The starting design was a 64-residue minibinder, modelled against an HTH marR-type domain-containing protein from Secundilactobacillus.

Target sequence: MYNTNDHYSLGGSLSLETTLEALGHASKIFQSKLSKLTKLQNITIAEWTLLKQIAAGLITQDQMASALGLDNSTLSRQLKSLTEKALVTKTAVGQDRRQLKYSLDEVGESALTLVNTAYEQTVQAVFKHWPEEEQQQLQIMLNRLTHSISKVVEK

Starting binder sequence: MKYFKPYLEQLKEVLKEKNPDEEKVWSIHEKAWRLYMEIGRDNLSEEDLEDIREILRLVAKFWA

The predicted pose of the binder on its target:
């Protein structure tokens, strides 16, 4: 019979810092691999994220800013970069043509597909030897950790 | 034989509530996961694996 009262015997604050440090290290390594995947298509991770949003139907700057929590100046620079790379097209629409909508160009769709495919292959390789149940358990623990972090009151 | 079915049914009942009790969800999850670890994956039938996978899917969705 397992007992949940063991937490006070787990080595205290040093053990907890090690867990959050491990999370940070894993995230950093994964972001480095992801950056290499996007670079093969001459885009950044931020640009790849925008392409995914546009493909999902978030096609105005306000929609993308709201979904990503980005300020408009940052988003404008990223969308300008995608436009200059010919990955997206902006179109003035509406009766007065004051609303800008973005769509993926053929090259943009190709770049998105190639990065998505490489990303999926990378994820499969990462978890190749993981039983499905252990992947699910990790996801639950990460979701719970996120919840616990969010509840910490700032002084 | 059906190690996880009772936990799956308990979880489904808790999740039918308008505001499911988080402590009940956590308790069911903890007990099911400890049982999974105690028995060992190699000693579980495919039906048992499907039941624990469904429990884990529902818990993950609850915390998402």
């Amino acid at each position: 019979m397992y007992n949940t009262n063991d937490h006070y015997s787990l080595g205290g604050s040093l053990s907890l810092e090690t867990t959050l440090e491990a999370l940070g290290h894993a995230s950093k390594i994964f972001q480095s691999k992801l950056s290499k995947l996007t670079k093969l298509q001459n885009i950044t991770i931020a640009e790849w994220t925008l392409l995914k949003q546009i493909a999902a139907g978030l096609i105005t700057q306000d929609q993308m800013a709201s979904a990503l929590g980005l300020d408009n100046s940052t988003l404008s620079r990223q969308l300008k970069s995608l436009t200059e790379k010919a990955l997206v097209t902006k179109t003035a629409v509406g009766q007065d043509r004051r609303q800008l909508k973005y769509s993926l160009d053929e090259v943009g769709e190709s770049a998105l597909t190639l990065v998505n495919t490489a990303y999926e292959q990378t994820v499969q390789a990462v978890f190749k030897h993981w039983p499905e149940e252990e992947q699910q358990q990790l996801q639950i623990m990460l979701n719970r950790l996120t919840h616990s972090i969010s509840k910490v009151v700032e002084k | 034989m059906k190690y996880f079915k009772p936990y799956l049914e308990q979880l489904k009942e808790v999740l039918k509530e308008k505001n499911p009790d988080e402590e009940k969800v956590w308790s069911i999850h903890e007990k099911a996961w400890r049982l999974y670890m105690e028995i060992g994956r190699d000693n579980l039938s495919e039906e048992d694996l499907e039941d624990i996978r469904e429990i884990l899917r529902l818990v993950a969705k609850f915390w998402a």

All structures and binding effects described here were inferred by computation, not observed in experiments.

The binder laid its second and third helices against a stretch of the target running from Pro131, in a loop, along a helix to His147. All residues numbered in that range belong to the target. At the acidic end, formed by Glu132, Glu133 and Glu134, the binder's Arg41 and Arg53 made salt bridges while its Trp33 and Tyr36 packed alongside. In the middle, binder His29 hydrogen-bonded to Gln137 and joined Leu56, Val59 and Ala60 around Ile140. Farther along, binder Trp26 rested against Met141 and Arg144, and Trp63 against Asn143 and His147. This served as the first working design, the one on which candidates were built and against which they were judged.

## Candidate 1: R41L and R53Y

Together, R41L and R53Y were expected to weaken binding greatly. Arg41, in a binder loop, had paired with the target's Glu133, and Arg53, on the third helix, with Glu132 and Glu133. The candidate could not be placed reliably on the target. Losing positive charge beside the glutamates was a plausible cause, though the pair did not show which replacement mattered more.

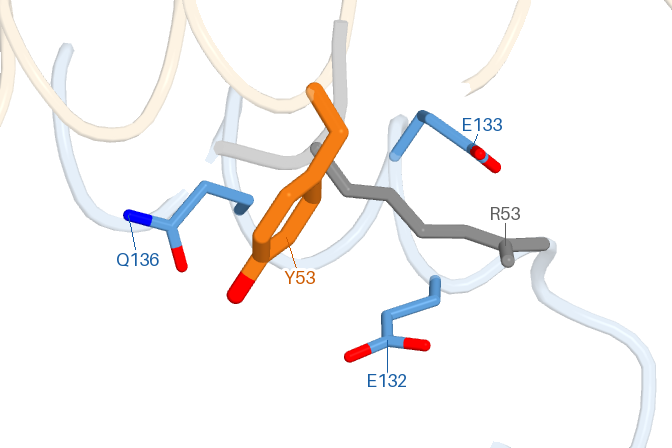
R53Y is shown with the old side chain in gray, the new one in orange, and target residues Glu132, Glu133 and Gln136 in blue. Throughout, dashed lines are the polar contacts of just the one model drawn; some don't hold up in repeat predictions, and the text doesn't count them.

## Candidate 2: W26L

The W26L variant was predicted to bind more strongly. On the binder's second helix, tryptophan had touched the target's Met141 and Arg144, whereas leucine lay against Arg144 alone. A smaller hydrophobic side chain may have fitted more comfortably there, but the contacts did not explain the gain. Leu26 entered the working design.

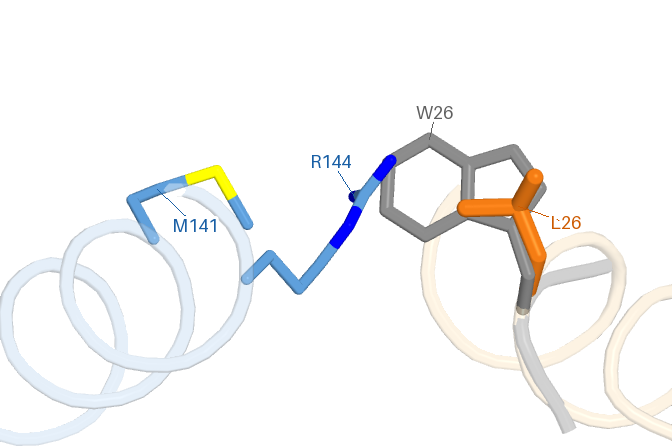
W26L is shown beside target residues Met141 and Arg144.

## Candidate 3: R41L and R53N

With R41L and R53N introduced, the predicted affinity fell sharply. No dependable binding arrangement emerged, and the pair was dropped. Asparagine can form hydrogen bonds, but it is short and neutral, so it was probably no better able than leucine to stand in for an arginine facing the target's glutamates.

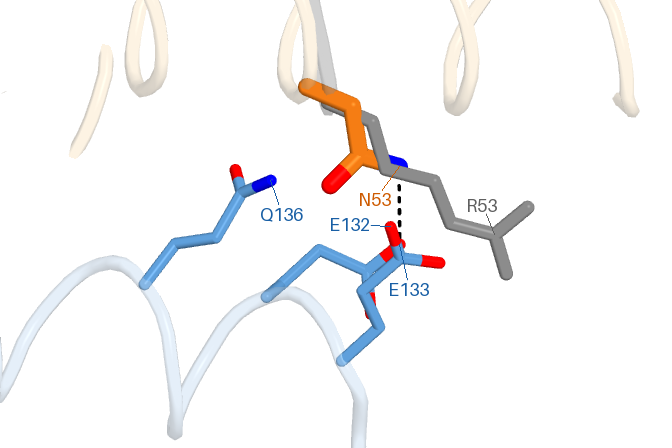
R53N is shown with target residues Glu132, Glu133 and Gln136.

## Candidate 4: L26M and L56A

In the modelled complex, L26M with L56A was a strongly affinity-reducing change. Binder Leu26 had rested on Arg144, while Leu56, on the third helix, had nestled among the target's Glu133, Gln136 and Ile140. Alanine may have left a hollow in that central spot, but the candidate's placement was uncertain and the methionine's share could not be separated. Both leucines stayed.

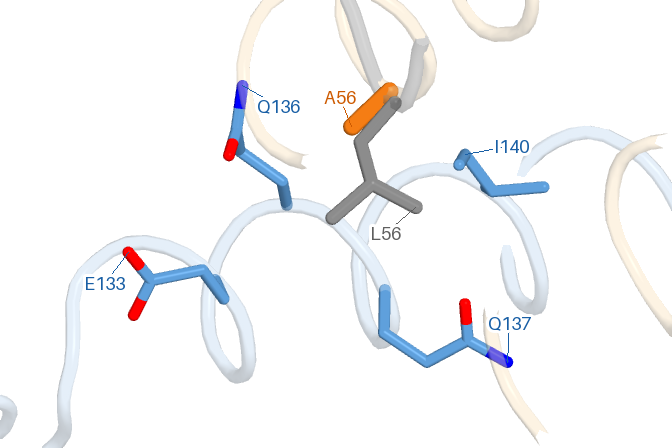
L56A is shown with the variant laid onto the earlier design's pose, near target residues Glu133, Gln136, Gln137 and Ile140.

## Candidate 5: R53K

The thing to know about R53K is that it greatly weakened the predicted interaction. Lysine kept the salt bridge to the target's Glu132 and still touched Glu133, but lost the salt bridge to Glu133 and a backbone hydrogen bond with Gln136. Other contacts shifted too: binder Tyr36 gained a hydrogen bond to Glu134, while Ala60 lost a backbone hydrogen bond with Asn143.

Positive charge alone seemed insufficient. Arginine's broad guanidinium group can span neighbouring carboxylates more readily than lysine's compact amino group, which may explain the difference. Arg53 was retained.

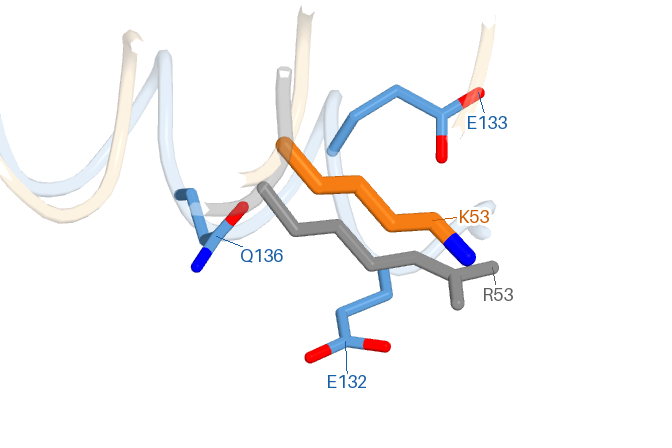
R53K is shown facing target residues Glu132, Glu133 and Gln136.

## Candidate 6: H29A

H29A was expected to weaken binding severely. On the binder's second helix, histidine had hydrogen-bonded to the target's Gln137 and leaned against Ile140. Alanine offers neither a polar group nor the same reach, which may be why the candidate found no convincing position on the target. His29 stayed.

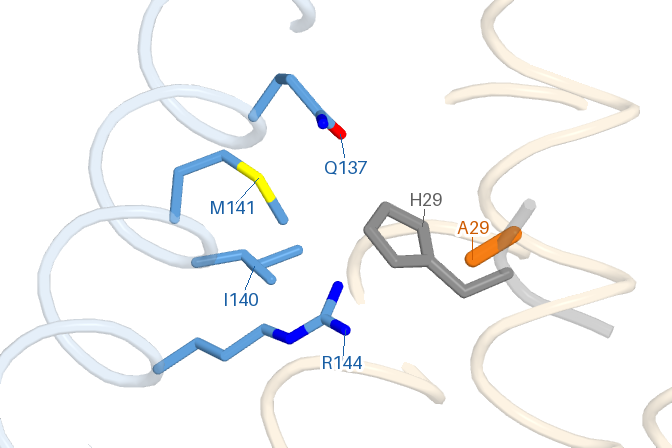
H29A is shown with target residues Gln137, Ile140, Met141 and Arg144.

## Candidate 7: R41Y

The R41Y variant was predicted to bind far less strongly. Binder Arg41 had lain against the target's Pro131 while pairing with Glu133, and with tyrosine the complex became too uncertain to interpret. An aromatic ring can stack on proline but cannot supply a salt bridge, so the lost charge was a likely cause. The replacement was discarded.

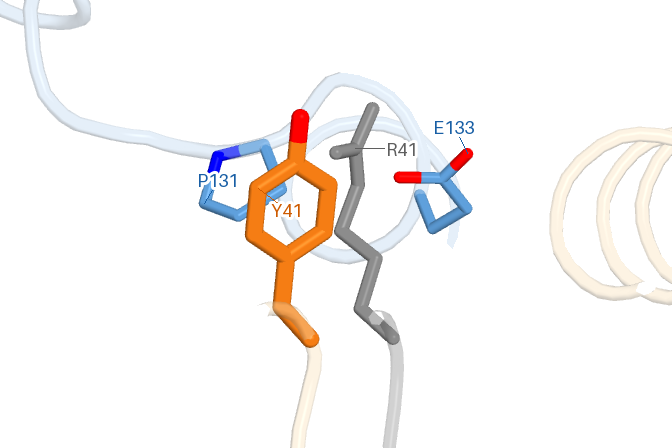
R41Y is shown beside target residues Pro131 and Glu133.

## Candidate 8: R53Y

With R53Y introduced alone, the computed affinity fell steeply. The binder no longer settled clearly on the target, presumably because a rigid, neutral ring could not reproduce arginine's pairing with Glu132 and Glu133. This replacement was thus damaging in the model even with Arg41 intact, and it was not kept.

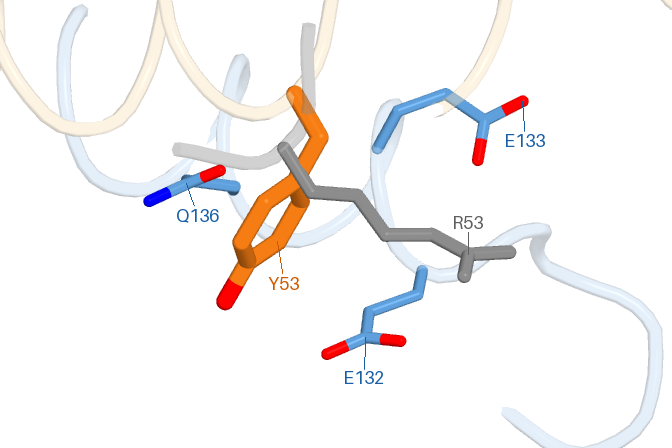
R53Y is shown with target residues Glu132, Glu133 and Gln136.

## Candidate 9: R41Q and L49I

For the binder on its target, R41Q with L49I was predicted to be a heavily affinity-reducing change. Gln41 still touched the target's Pro131 but made no salt bridge to Glu133. On the third helix, Ile49 pressed against Glu133, which leucine had only grazed. The added packing apparently did not offset the lost charge, a reading consistent with R41Y, although neither replacement was tested alone. Both were dropped.

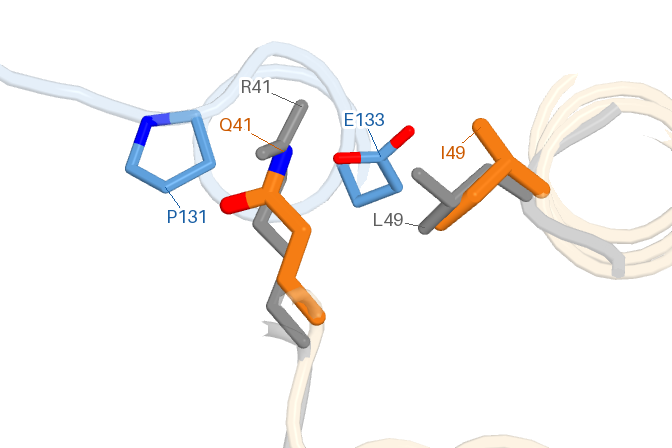
R41Q and L49I are shown near target residues Pro131 and Glu133.

## Candidate 10: W63T

The main point about W63T is that it strengthened the modelled interaction. Near the end of the binder's third helix, tryptophan had spread across the target's Asn143, Arg144 and His147. Threonine instead sat against Asn143 and hydrogen-bonded to it. This polar part of the target may have suited a short hydroxyl-bearing side chain better than a broad ring. Thr63 joined Leu26 in the working design.

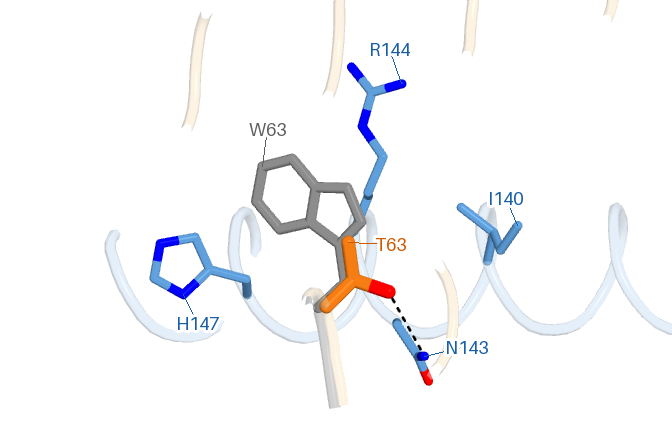
W63T is shown with target residues Ile140, Asn143, Arg144 and His147.

## Candidate 11: W33H

W33H was expected to weaken binding considerably. From the binder's second helix, tryptophan had covered the target's Glu133, Glu134 and Gln137, whereas histidine reached only Gln137. Binder Arg53 also lost its salt bridge to Glu132. The large ring may therefore have both supplied packing and steadied the nearby charge pairs. Trp33 remained.

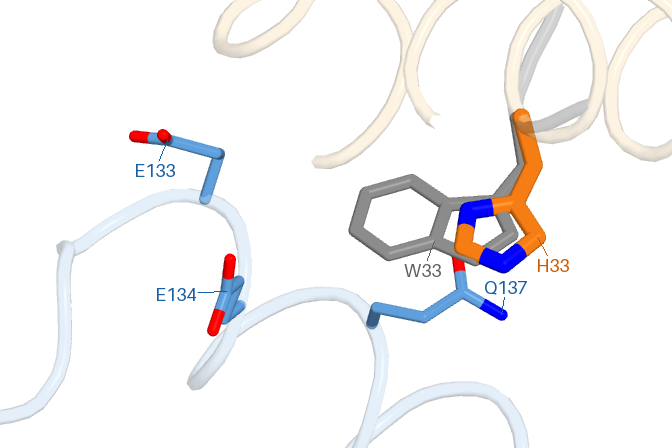
W33H is shown against target residues Glu133, Glu134 and Gln137.

## Candidate 12: A64N

The A64N variant was predicted to bind about as strongly as the working design. The binder's last residue only brushed the target's Asn143, whether it was alanine or asparagine. A salt bridge appeared between binder Arg57 and target Glu132 without bringing a clear benefit, and the replacement was not carried forward.

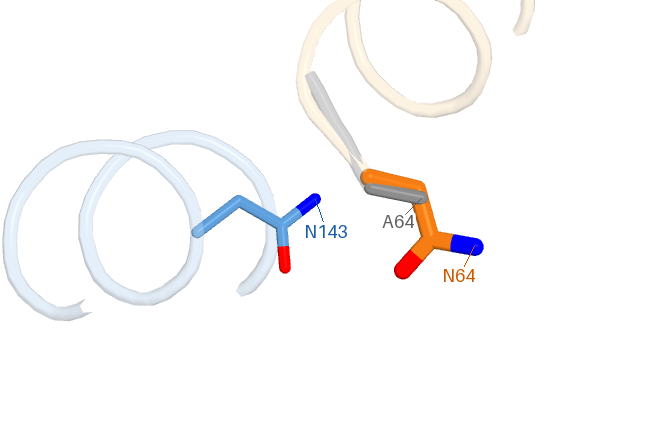
A64N is shown near target residue Asn143.

## Candidate 13: R34Y and A60Q

With R34Y and A60Q introduced, the predicted affinity held roughly steady. Binder position 34, on the second helix, made no lasting contact with the target in either form. On the third helix, Gln60 preserved alanine's contact with Ile140 and its backbone hydrogen bond with Asn143, and also reached Gln139. There seemed to be room for a larger side chain, but the pair offered no advantage and was set aside.

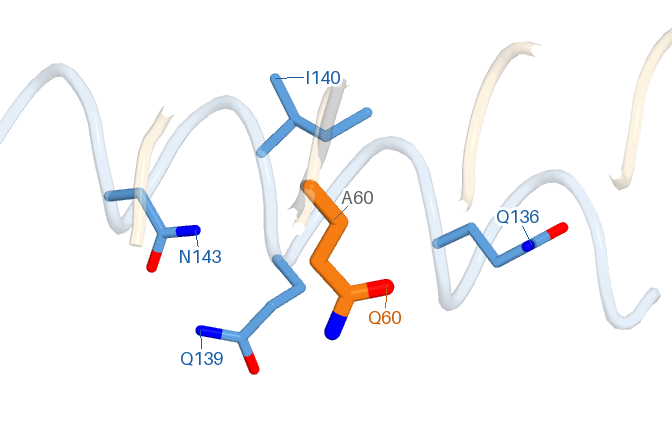
A60Q is shown with target residues Gln136, Gln139, Ile140 and Asn143.

## Candidate 14: T63Y

In the computed complex, T63Y was a sharply affinity-reducing change. Tyrosine lay on the target's Arg144 and His147, much as tryptophan had, and gave up threonine's hydrogen bond to Asn143. Binder Ala60 also lost its backbone hydrogen bond with Asn143. Engaging that asparagine appeared more valuable than covering its neighbours with a ring, and Thr63 stayed.

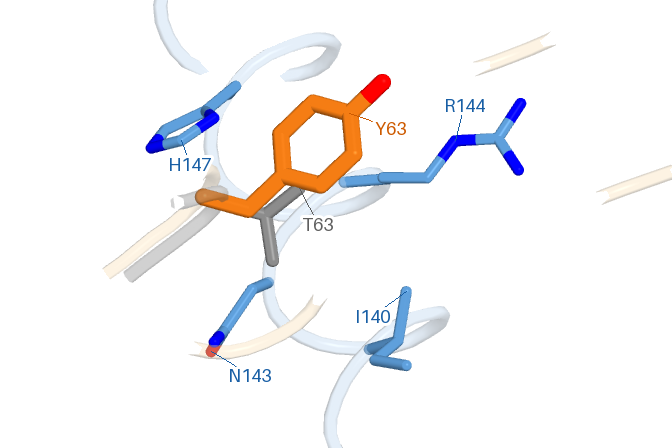
T63Y is shown beside target residues Ile140, Asn143, Arg144 and His147.

## Candidate 15: A64S

The thing to know about A64S is that it left the predicted interaction essentially alone. Serine, like alanine, made only glancing contact with the target's Asn143, so its hydroxyl probably had little to work with at the binder's tip. The working design was unchanged.

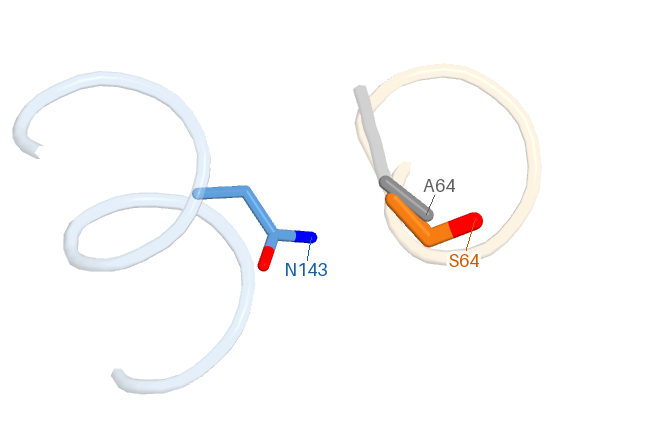
A64S is shown near target residue Asn143.

## Candidate 16: R53E

R53E was expected to weaken binding drastically. Where the binder's arginine had formed salt bridges with the target's Glu132 and Glu133, glutamate put a negative charge close to both. Attraction had presumably turned into repulsion, and Arg53 was kept.

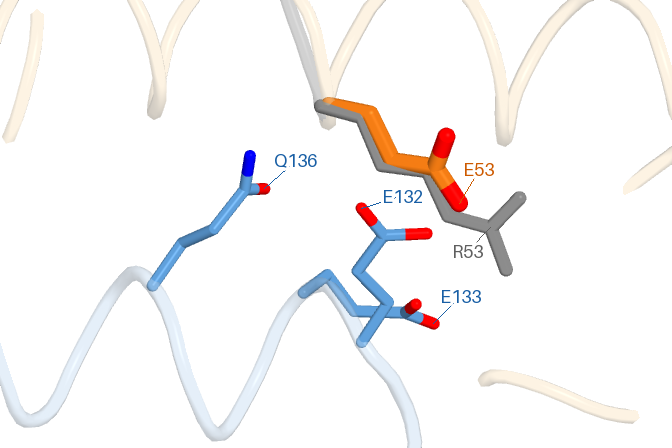
R53E is shown facing target residues Glu132, Glu133 and Gln136.

## Candidate 17: E38D and L49A

The variant carrying E38D and L49A was predicted to bind about as strongly as the working design. Binder position 38, on the second helix, had no stable contact with the target, and position 49 merely skimmed Glu133 before and after. Both side chains seemed peripheral enough to tolerate shortening. Neither replacement was adopted.

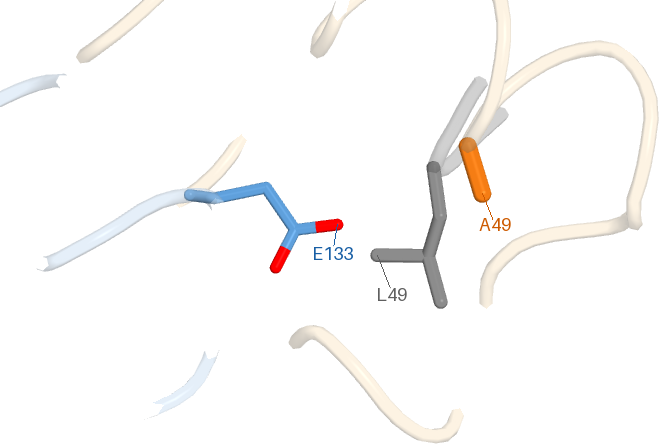
L49A is shown near target residue Glu133.

## Candidate 18: A60I and A64L

With A60I and A64L introduced, the predicted affinity rose. Binder Ile60 lost alanine's backbone hydrogen bond with Asn143 but extended its packing from the target's Ile140 to Gln136 and Gln139. Leu64 only lightly touched Asn143 and His147, and binder Arg57 gained a salt bridge to Glu132.

Fuller hydrophobic packing at position 60 was a plausible explanation, since the same salt bridge had accompanied A64N without a clear gain. Neither replacement was tested alone, however, so the credit belonged to the pair. Both entered the working design.

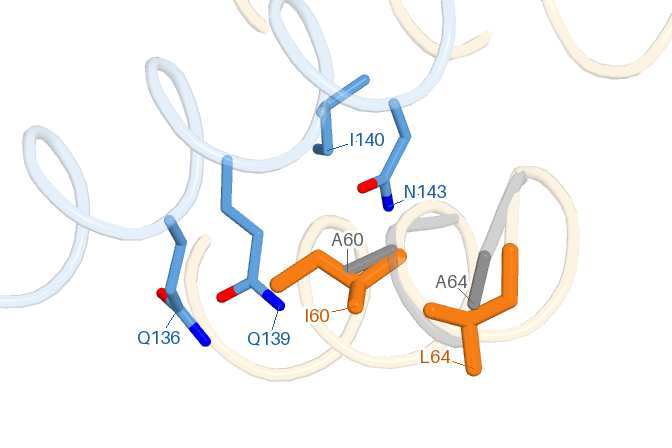
A60I and A64L are shown with target residues Gln136, Gln139, Ile140 and Asn143.

## The final design and what the target favored

The best design overall carried W26L, A60I, W63T and A64L. It was predicted to bind far better than the starting design, and its interface was modelled with confidence.

Final binder sequence: MKYFKPYLEQLKEVLKEKNPDEEKVLSIHEKAWRLYMEIGRDNLSEEDLEDIREILRLVIKFTL

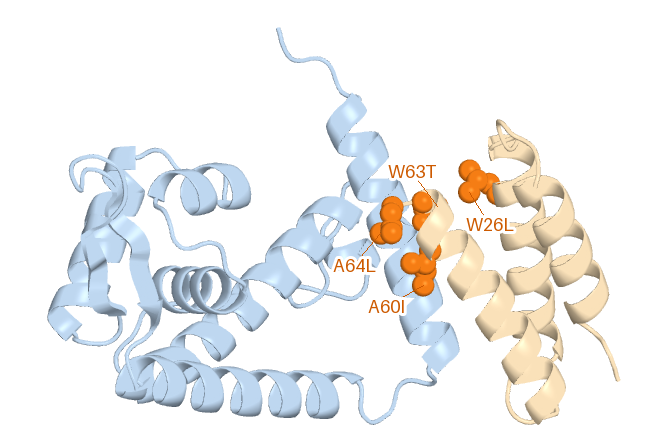
The whole final complex is shown with the target in pale blue, the binder in pale orange, and the side chains that differ from the start as orange spheres.

At the target's acidic end, the predictions favored arginine at binder positions 41 and 53, with Arg41 pairing with Glu133 and Arg53 spanning Glu132 and Glu133. They also favored the large ring of Trp33 beside them. In the final model, binder Tyr36 added hydrogen bonds to Glu133 and Glu134 and Arg57 paired with Glu132, though neither position was varied.

In the middle, the preferred arrangement kept His29 hydrogen-bonded to the target's Gln137 and gathered the hydrophobic Leu56, Val59 and Ile60 around Ile140. Toward the far end, smaller side chains fared better than tryptophan: leucine at binder position 26 against Arg144, and threonine at 63, which finished with a hydrogen bond to Asn143 and a backbone hydrogen bond with His147. Binder positions 34, 38, 49 and 64 made little or no contact with the target in that design.

The predictions argued against removing or reversing the charges facing the glutamates, and even against lysine at binder position 53. They also disfavored shrinking His29 or Trp33, possibly shrinking Leu56, and placing an aromatic ring at position 63.